# Shaping a minibinder against DNA polymerase III subunit chi

The starting design is a 70-residue minibinder modelled against DNA polymerase III subunit chi from an Acidobacteriota bacterium. Every structure and binding outcome here is computed, and none is measured.

Target: MSSCIFHDTGAERRDPCLFGIVESALSRRERVLIYADGEARAADIDRMLWVLKQESFLPHRVMREEDRDAEIPVAIVTVEINPAQAGILIADGHCGLDFAVRFRVIHEFVTRTSPGVHQACRERYRAYRSRQVAVEHLREG

Starting design: MKKKEPFTPEDLREIMEILRELGIPADPERPSYTQLSRLPASAQRVLARAYREPGYTKAQIEEELREALA

Folding the sequences together gives this model.
């Protein structure tokens, strides 16, 4: 059974929230897949993980279809693949629902910047519920 | 005071050069964090620690990377 959490953040709080999810998952020895919208965003997340957690480093990698390295606990992808066999998805980009529901825990983001973002998130919320995914909404300040 | 980048542009170039000397594909002319993330987890940990601690020499970094990549 899958569960989904929608993280409702201000723009400046989104990346710290993403990092906190990764750190929490790894403290429980769980593997994480981060779905990024495009290579530029994937590179930003890659850099952020080097920069934002300097005291406790988290090995990570932007992975492509040919990557099969299970030793990396955090995979960043721009296509719908799960080479790290992660149970936790961080949907920084909006991946397809058929892919997302394969994960035990799904993290979605709602960033309070425009009305169109809220409608798209509302549609995804209903779609998860129609798949009997437990959905929670967390306001992050 | 905000934390600065863990690697300066010179640090990244130095790392790329060390990696090439160890036989790992790397581009010192276009250094990037993504090239570091292609390394095994053990090597990533070496780099994250070595450039944060004072007193690490280039030779020590190269030696630890060689071990981590072996």
């Amino acid at each position: 059974m899958s569960s989904c959490i929608f993280h409702d953040t201000g723009a400046e709080r989104r990346d710290p929230c993403l990092f906190g999810i990764v750190e929490s998952a790894l403290s429980r020895r769980e593997r994480v897949l981060i779905y990024a919208d495009g290579e530029a965003r994937a590179a930003d997340i890659d850099r952020m993980l080097w920069v934002l957690k300097q005291e406790s480093f988290l090995p990570h990698r932007v992975m492509r279809e040919e990557d099969r390295d299970a030793e990396i606990p955090v995979a960043i992808v721009t296509v719908e693949i799960n080479p790290a066999q992660a149970g936790i998805l961080i949907a920084d980009g909006h991946c397809g629902l058929d892919f997302a529901v394969r994960f035990r825990v799904i993290h979605e983001f709602v960033t309070r910047t425009s009305p169109g973002v809220h409608q798209a998130c509302r549609e995804r919320y209903r779609a998860y519920r129609s798949r009997q995914v437990a959905v929670e909404h967390l306001r992050e300040g | 005071m905000k934390k600065k980048e863990p690697f300066t542009p010179e640090d990244l170039r130095e790392i790329m050069e060390i990696l090439r000397e160890l036989g790992i594909p790397a581009d010192p002319e276009r250094p990037s964090y993504t090239q570091l993330s292609r390394l095994p987890a053990s090597a990533q940990r070496v780099l994250a620690r070595a450039y944060r601690e004072p007193g690490y020499t280039k030779a020590q970094i190269e030696e630890e990377l060689r071990e981590a990549l072996a």

The binder's Phe7, Tyr33, Leu36 and Gln44 gather around the target's helical Trp50. Binder helix 2 also hydrogen-bonds to the target strand running from His60 to Val62, while helix 3 lies against the target loop bearing Gln54, Phe57 and Pro59.

Each round mutates the best design so far and is compared with it. Mutations always refer to the binder and are dropped unless described as kept.

## Helix 3 and the loops

Problem 1. Is the Q44I variant predicted to bind better or worse?

Solution. Worse. From helix 3, Gln44 packs against the target's Trp50, Phe57 and Pro59 and hydrogen-bonds to its His60 backbone. Isoleucine's side chain cannot make that bond, which may be why the variant has no reliable placement.

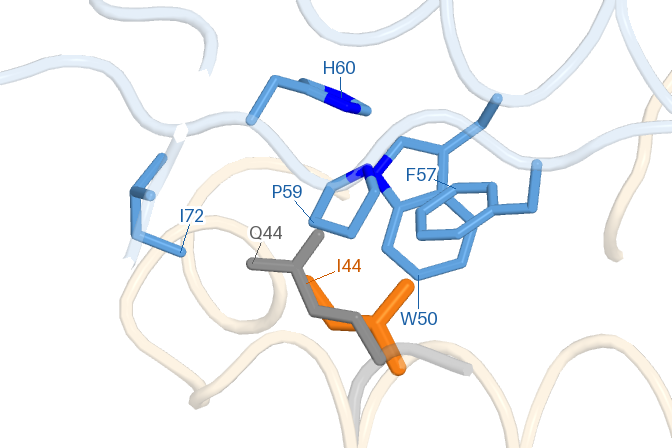
Q44I overlaid on the earlier pose, with the old side chain gray, the new one orange, and target residues including Trp50 and His60 blue. Each close-up shows one of several predicted models, with close polar atoms joined by dashes; the text counts only contacts that most of the models share.

Problem 2. Does K3E/L39K favour or disfavour predicted binding?

Solution. It disfavours it. Both positions are in loops: Lys3 grazes the target's Gln54, and Leu39 bonds through its backbone to the target's Arg61. The variant's position is uncertain, and these contacts do not explain why.

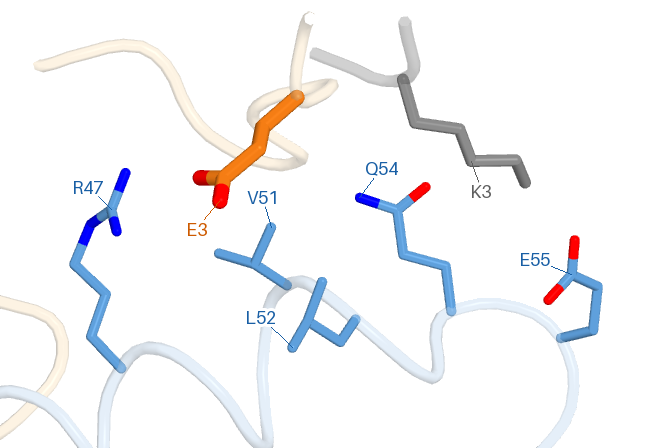
K3E overlaid on the earlier pose, with target Arg47, Gln54 and Glu55.

Problem 3. Is K4Y/L36M a weaker or stronger predicted partner?

Solution. Much stronger, and both mutations are kept. Loop position 4 trades a backbone hydrogen bond to target Gln54 for a light touch on target Val51. In helix 2, Met36 packs against target Trp50 as leucine did, and the binder's Tyr33 now also reaches Val51. Better coverage of this nonpolar patch may be responsible, though neither mutation can be credited alone.

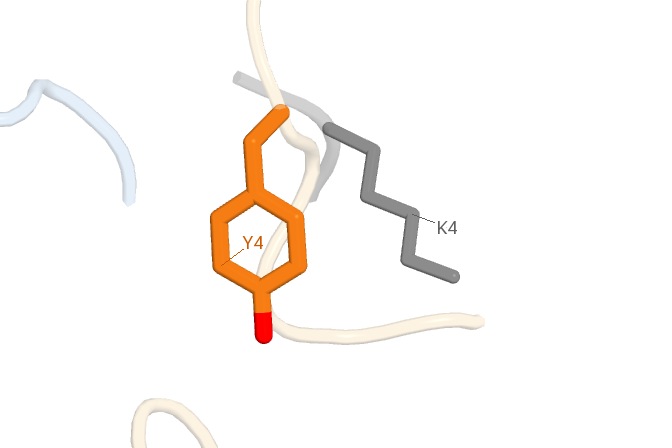
K4Y, with no target residue close enough to be drawn.

Problem 4. Does A41I undermine the predicted binding of the best design so far?

Solution. Yes, severely. Ala41 in helix 3 rests on the target's Pro59. With the larger, branched isoleucine, this design finds no dependable pose, leaving no new contacts to explain the loss.

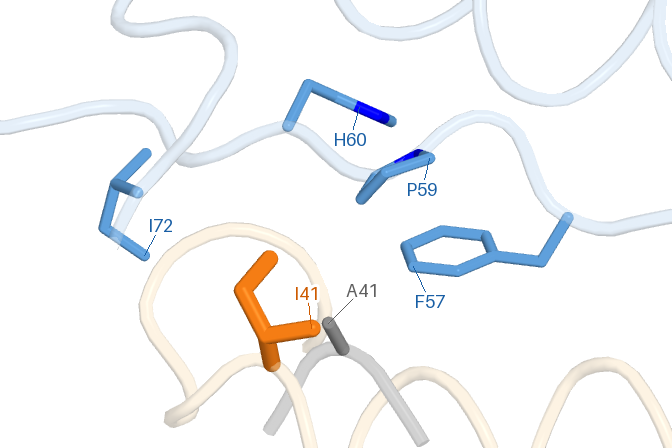
A41I with target Phe57, Pro59 and Ile72.

Problem 5. Does Q44N help or hurt in the prediction?

Solution. It hurts greatly, and the docking becomes uncertain. Asparagine keeps the amide but is one carbon shorter. Together with Q44I, this suggests the position needs both polarity and length to reach the target's His60 backbone while packing against its Trp50.

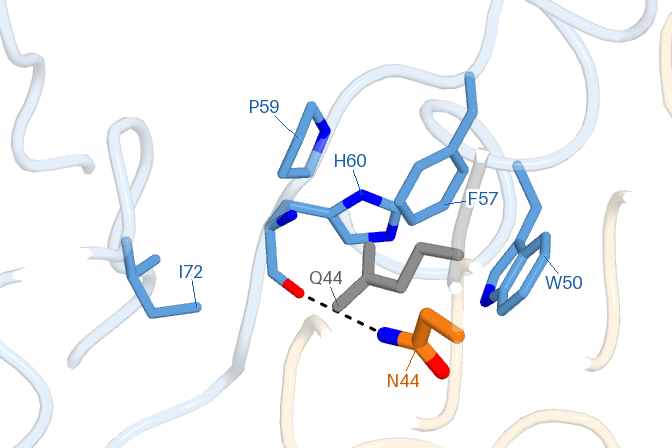
Q44N with target Trp50, Phe57, Pro59 and His60.

## Helix 2 and its neighbours

Problem 6. Should Y33R/S37V/R38W/R45I bind better or worse, by prediction?

Solution. Far worse, with no credible pose. In helix 2, Tyr33 covers target Arg47, Trp50 and Val51, Ser37 hydrogen-bonds to target Asp46, Trp50 and His60, and Arg38's backbone bonds to target Arg61. Arg45 in helix 3 leans on target Pro59. Losing the serine hydroxyl is one plausible cause, but the mutations cannot be separated.

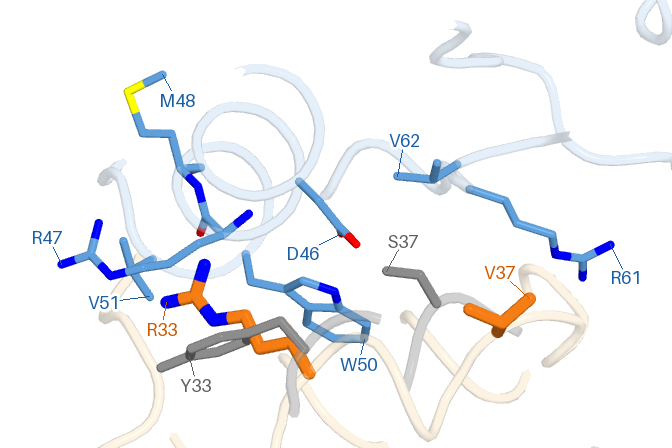
Y33R and S37V overlaid on the earlier pose, with target Asp46, Arg47 and Trp50.

Problem 7. Is K2L/R52K expected to favour binding or disfavour it?

Solution. It strongly disfavours it. Loop position 2, previously free, merely brushes the target's Leu52. In helix 3, Arg52 packs against target Gln54, whereas the shorter lysine holds no lasting contact. The binder's Ser37 also stops packing against target His60, so the losses seem to outweigh the faint gain.

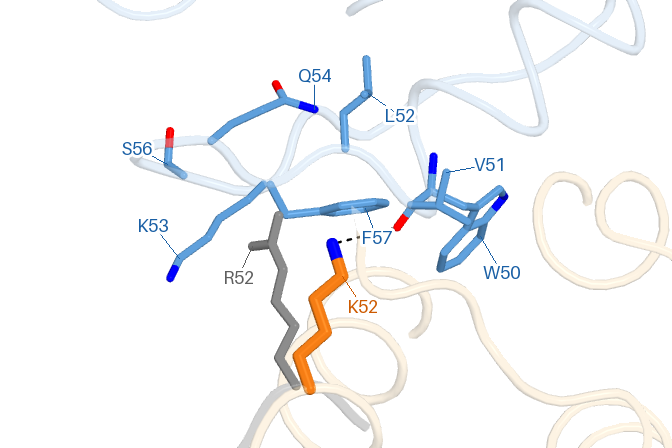
R52K with target residues including Gln54 and Phe57.

Problem 8. Does R38Y make a weaker or stronger partner in the model?

Solution. A much weaker one. Tyr38 retains the backbone bond to target Arg61, packs against that residue and hydrogen-bonds to target Arg64. However, the binder's Ser37 loses both its hydrogen bond and its packing with target His60. The new contacts appear to come at a neighbour's expense.

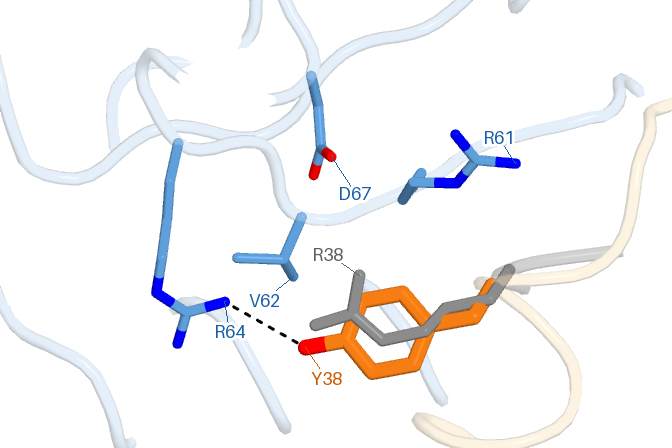
R38Y with target Arg61, Val62, Arg64 and Asp67.

Problem 9. Is Y33L/R45M predicted to undermine the existing interface?

Solution. Yes, badly, and no trustworthy pose remains. Leucine offers less surface than Tyr33 spreads over target Arg47, Trp50 and Val51, while methionine removes the charge of Arg45 beside target Pro59. Either could matter.

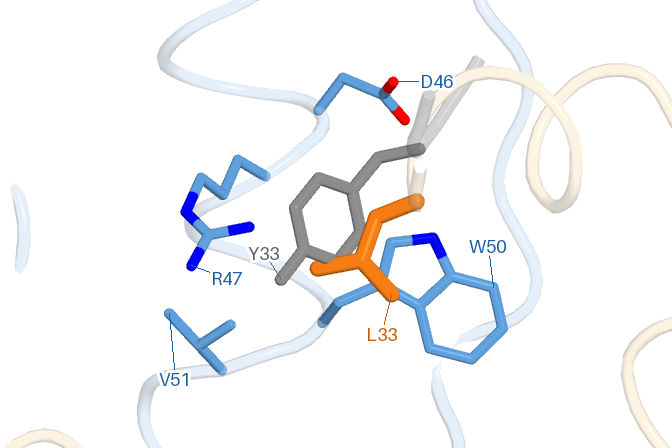
Y33L with target Asp46, Arg47, Trp50 and Val51.

Problem 10. Does R38D help or hurt predicted binding?

Solution. It hurts a great deal, and the binder has no settled placement. Arg38 bonds through its backbone to target Arg61, and in the starting design it also forms a salt bridge with target Asp67. A short acid cannot supply that bridge and might repel Asp67, despite the target arginines nearby.

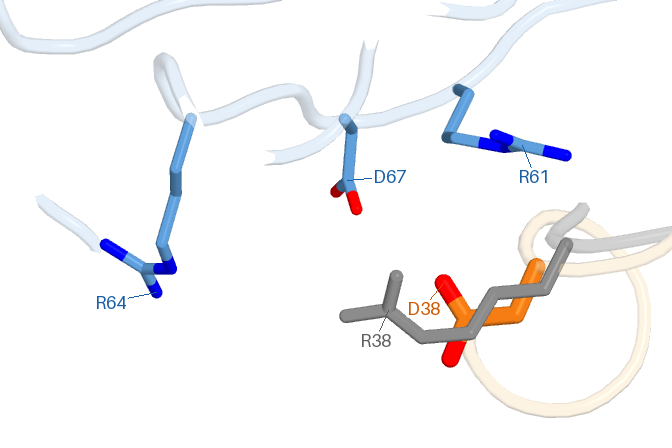
R38D with target Arg61, Arg64 and Asp67.

Problem 11. Does F7I/S37Y bind better or worse in the prediction?

Solution. Far worse, with an unreliable pose. Loop residue Phe7 loses the aromatic ring that lies against target Trp50. Tyrosine keeps a hydroxyl at position 37, but probably holds it too far out to copy serine's bonds to target Asp46, Trp50 and His60. The blame cannot be divided.

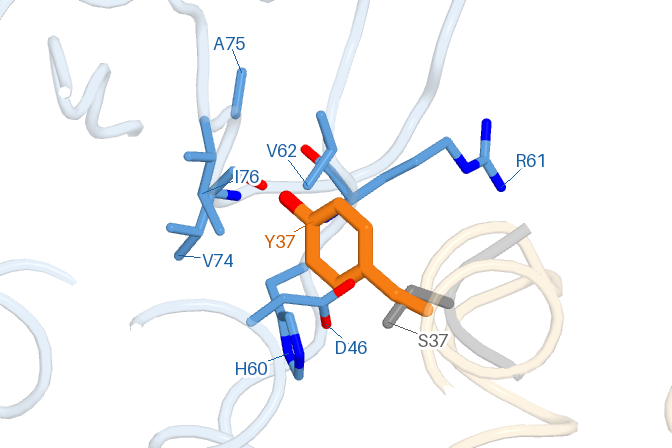
S37Y overlaid on the earlier pose, with target Asp46, His60 and Arg61.

Problem 12. Does the model favour or disfavour A41W?

Solution. It heavily disfavours it. Alanine's methyl against target Pro59 becomes a broad double ring, and the binder no longer docks convincingly. Tryptophan may be hard to accommodate here, though no contacts confirm that.

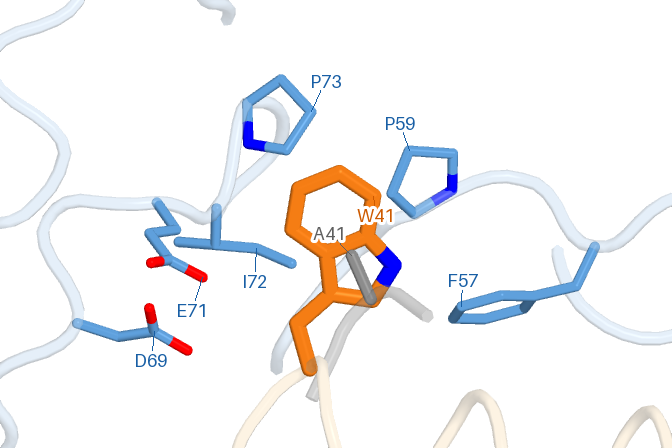
A41W with target Phe57, Pro59, Glu71 and Ile72.

Problem 13. Is R38K/R45W expected to be a weaker or stronger partner?

Solution. Far weaker, without a clear pose. Lysine preserves the charge beside target Arg61 but lacks arginine's flat, hydrogen-bonding guanidinium group. Tryptophan adds bulk where Arg45 meets target Pro59, so the result cannot be pinned on lysine.

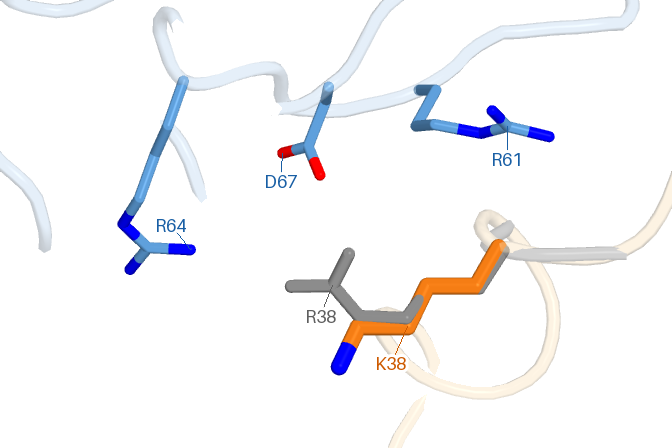
R38K with target Arg61, Arg64 and Asp67.

Problem 14. Does K2Y/E5S/Y33I/S37A undermine modelled binding?

Solution. Yes, drastically, and the placement is doubtful. In the loop, Lys2 has no regular partner and Glu5 only skims target Arg47. The likelier costs are in helix 2: Tyr33's ring over target Trp50 and Ser37's hydroxyl, which alanine lacks.

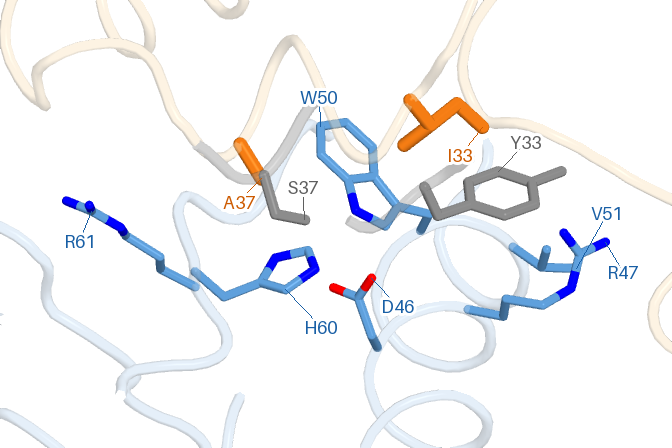
S37A and Y33I with target Asp46, Trp50 and His60.

## Where helices 2 and 3 meet the target

Problem 15. Is T34S/A41I/P54G/A70R predicted to help or hurt?

Solution. It helps, and all these mutations are kept. Ile41 extends beyond target Pro59 to Phe57, Glu71 and Ile72. In helix 2, Ser34 bonds to target Asp46 through its backbone, replacing threonine's hydrogen bond. Loop positions 54 and 70 make no sustained contact before or after. The binder's Phe7 gains target Val51, while its Arg45 leaves target Pro59 and its Leu47 leaves target Trp50.

A41I alone fares far worse in round 4, so its effect evidently depends on the accompanying mutations, perhaps through a small shift in how the binder sits.

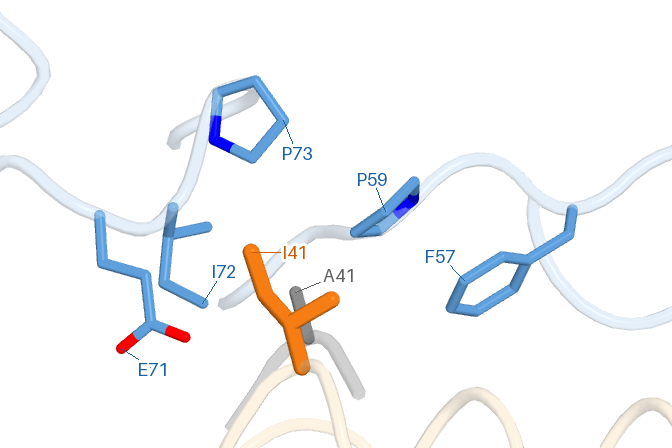
A41I with target Phe57, Pro59, Glu71 and Ile72.

Problem 16. Is predicted binding better or worse with S37A/Q44A?

Solution. Much worse, and no convincing pose emerges. Ser37 and Gln44 both engage the target's Trp50 and His60. Alanines erase their side-chain hydrogen bonds, which probably help fix the helices against the target.

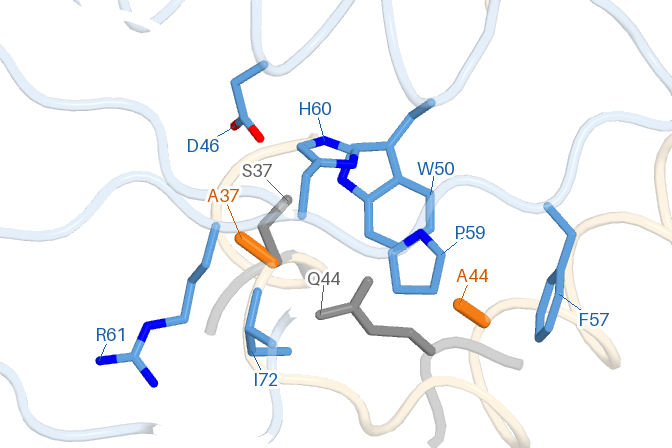
S37A and Q44A with target Asp46, Trp50, Phe57 and His60.

Problem 17. Does Y51M favour or disfavour computed binding?

Solution. It favours it, and the mutation is kept. Tyr51 in helix 3 has no stable target contact, but Met51 packs against target Trp50. Its flexible, nonpolar chain plausibly reaches a surface that the rigid ring cannot. The binder's Pro6 gains target Val51, while its Phe7 lets go of both Trp50 and Val51.

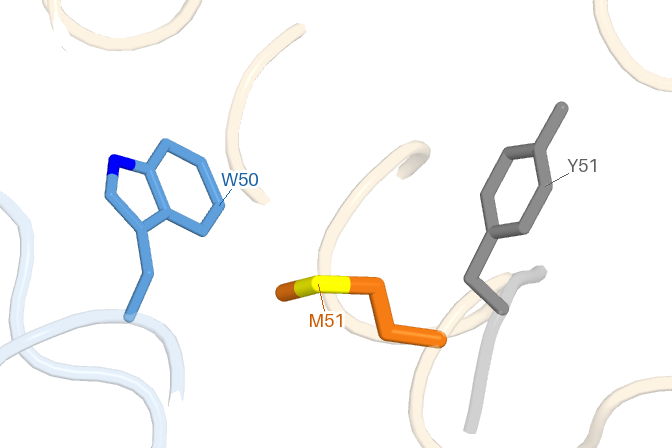
Y51M with target Trp50.

Problem 18. Does Y4L/Q44I give a weaker or stronger predicted partner?

Solution. A far weaker one, with no secure placement. Tyr4 by now packs against target Val51 and Gln54, and leucine offers less surface. Ile44 again removes the side-chain bond to the target's His60 backbone, consistent with round 1.

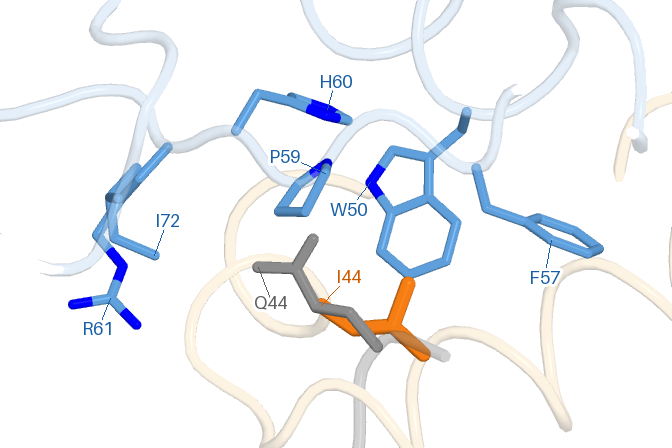
Q44I with target Trp50, Phe57, Pro59 and His60.

Problem 19. Does R38V undermine what the best design so far is predicted to do well?

Solution. Yes, binding drops. Here Arg38 packs against target Arg61 despite their like charges, bonds to it through the backbone, hydrogen-bonds to the target's Val62 backbone and forms a salt bridge with target Asp67. Valine only grazes Arg61, and the binder's Ser37 and Leu39 lose their backbone bonds to it too. Arginine's long side chain seems to steady this whole stretch.

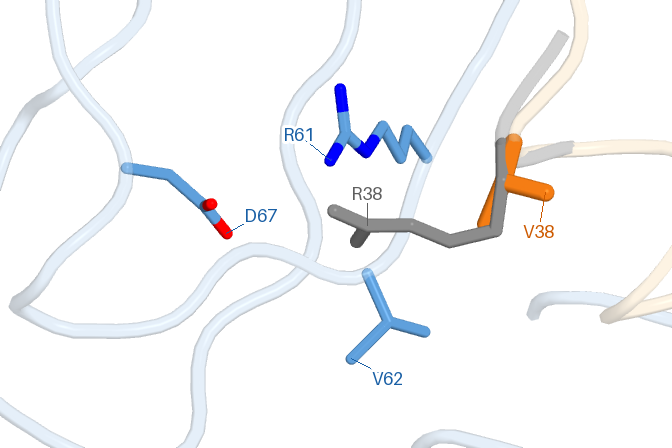
R38V with target Arg61, Val62 and Asp67.

## The whole interface

The best design overall comes from round 17 and carries K4Y/T34S/L36M/A41I/Y51M/P54G/A70R. It is predicted to bind far better than the start, with a confidently modelled interface.

Final design: MKKYEPFTPEDLREIMEILRELGIPADPERPSYSQMSRLPISAQRVLARAMREGGYTKAQIEEELREALR

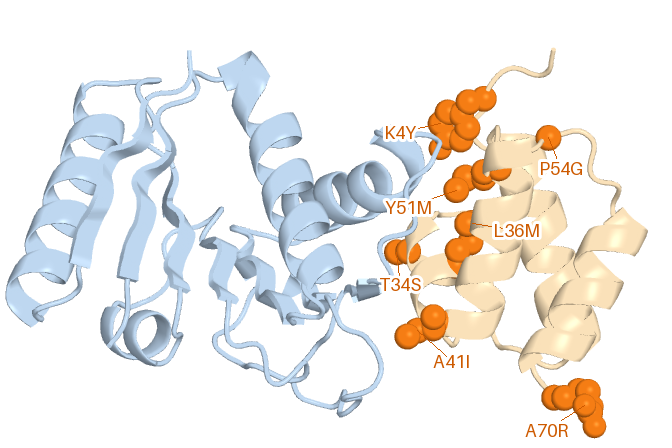
The whole final complex, with the target pale blue, the binder pale orange and side chains that differ from the start as orange spheres.

The predictions favour nonpolar cover for the target's Trp50 and Val51, supplied by the binder's Tyr4, Pro6, Tyr33, Met36 and Met51. Of these, only Met51 shows its benefit as a lone mutation. Along the target loop, they favour Arg52 against Gln54 and Ile41 against Phe57 and Pro59, the isoleucine only alongside its round 15 companions.

They also favour closely fitted polar side chains on the binder: a small hydroxyl at 37 for target Asp46, Trp50 and His60, a long amide at 44 for the His60 backbone, and arginine at 38 for target Val62 and Asp67. Every variant replacing Ser37 or Tyr33 fares much worse, although always with other mutations present.

The predictions argue against shortening Gln44 or making it nonpolar, replacing Arg38, placing tryptophan at 41, and adding contacts at the cost of Ser37's hold on the target strand.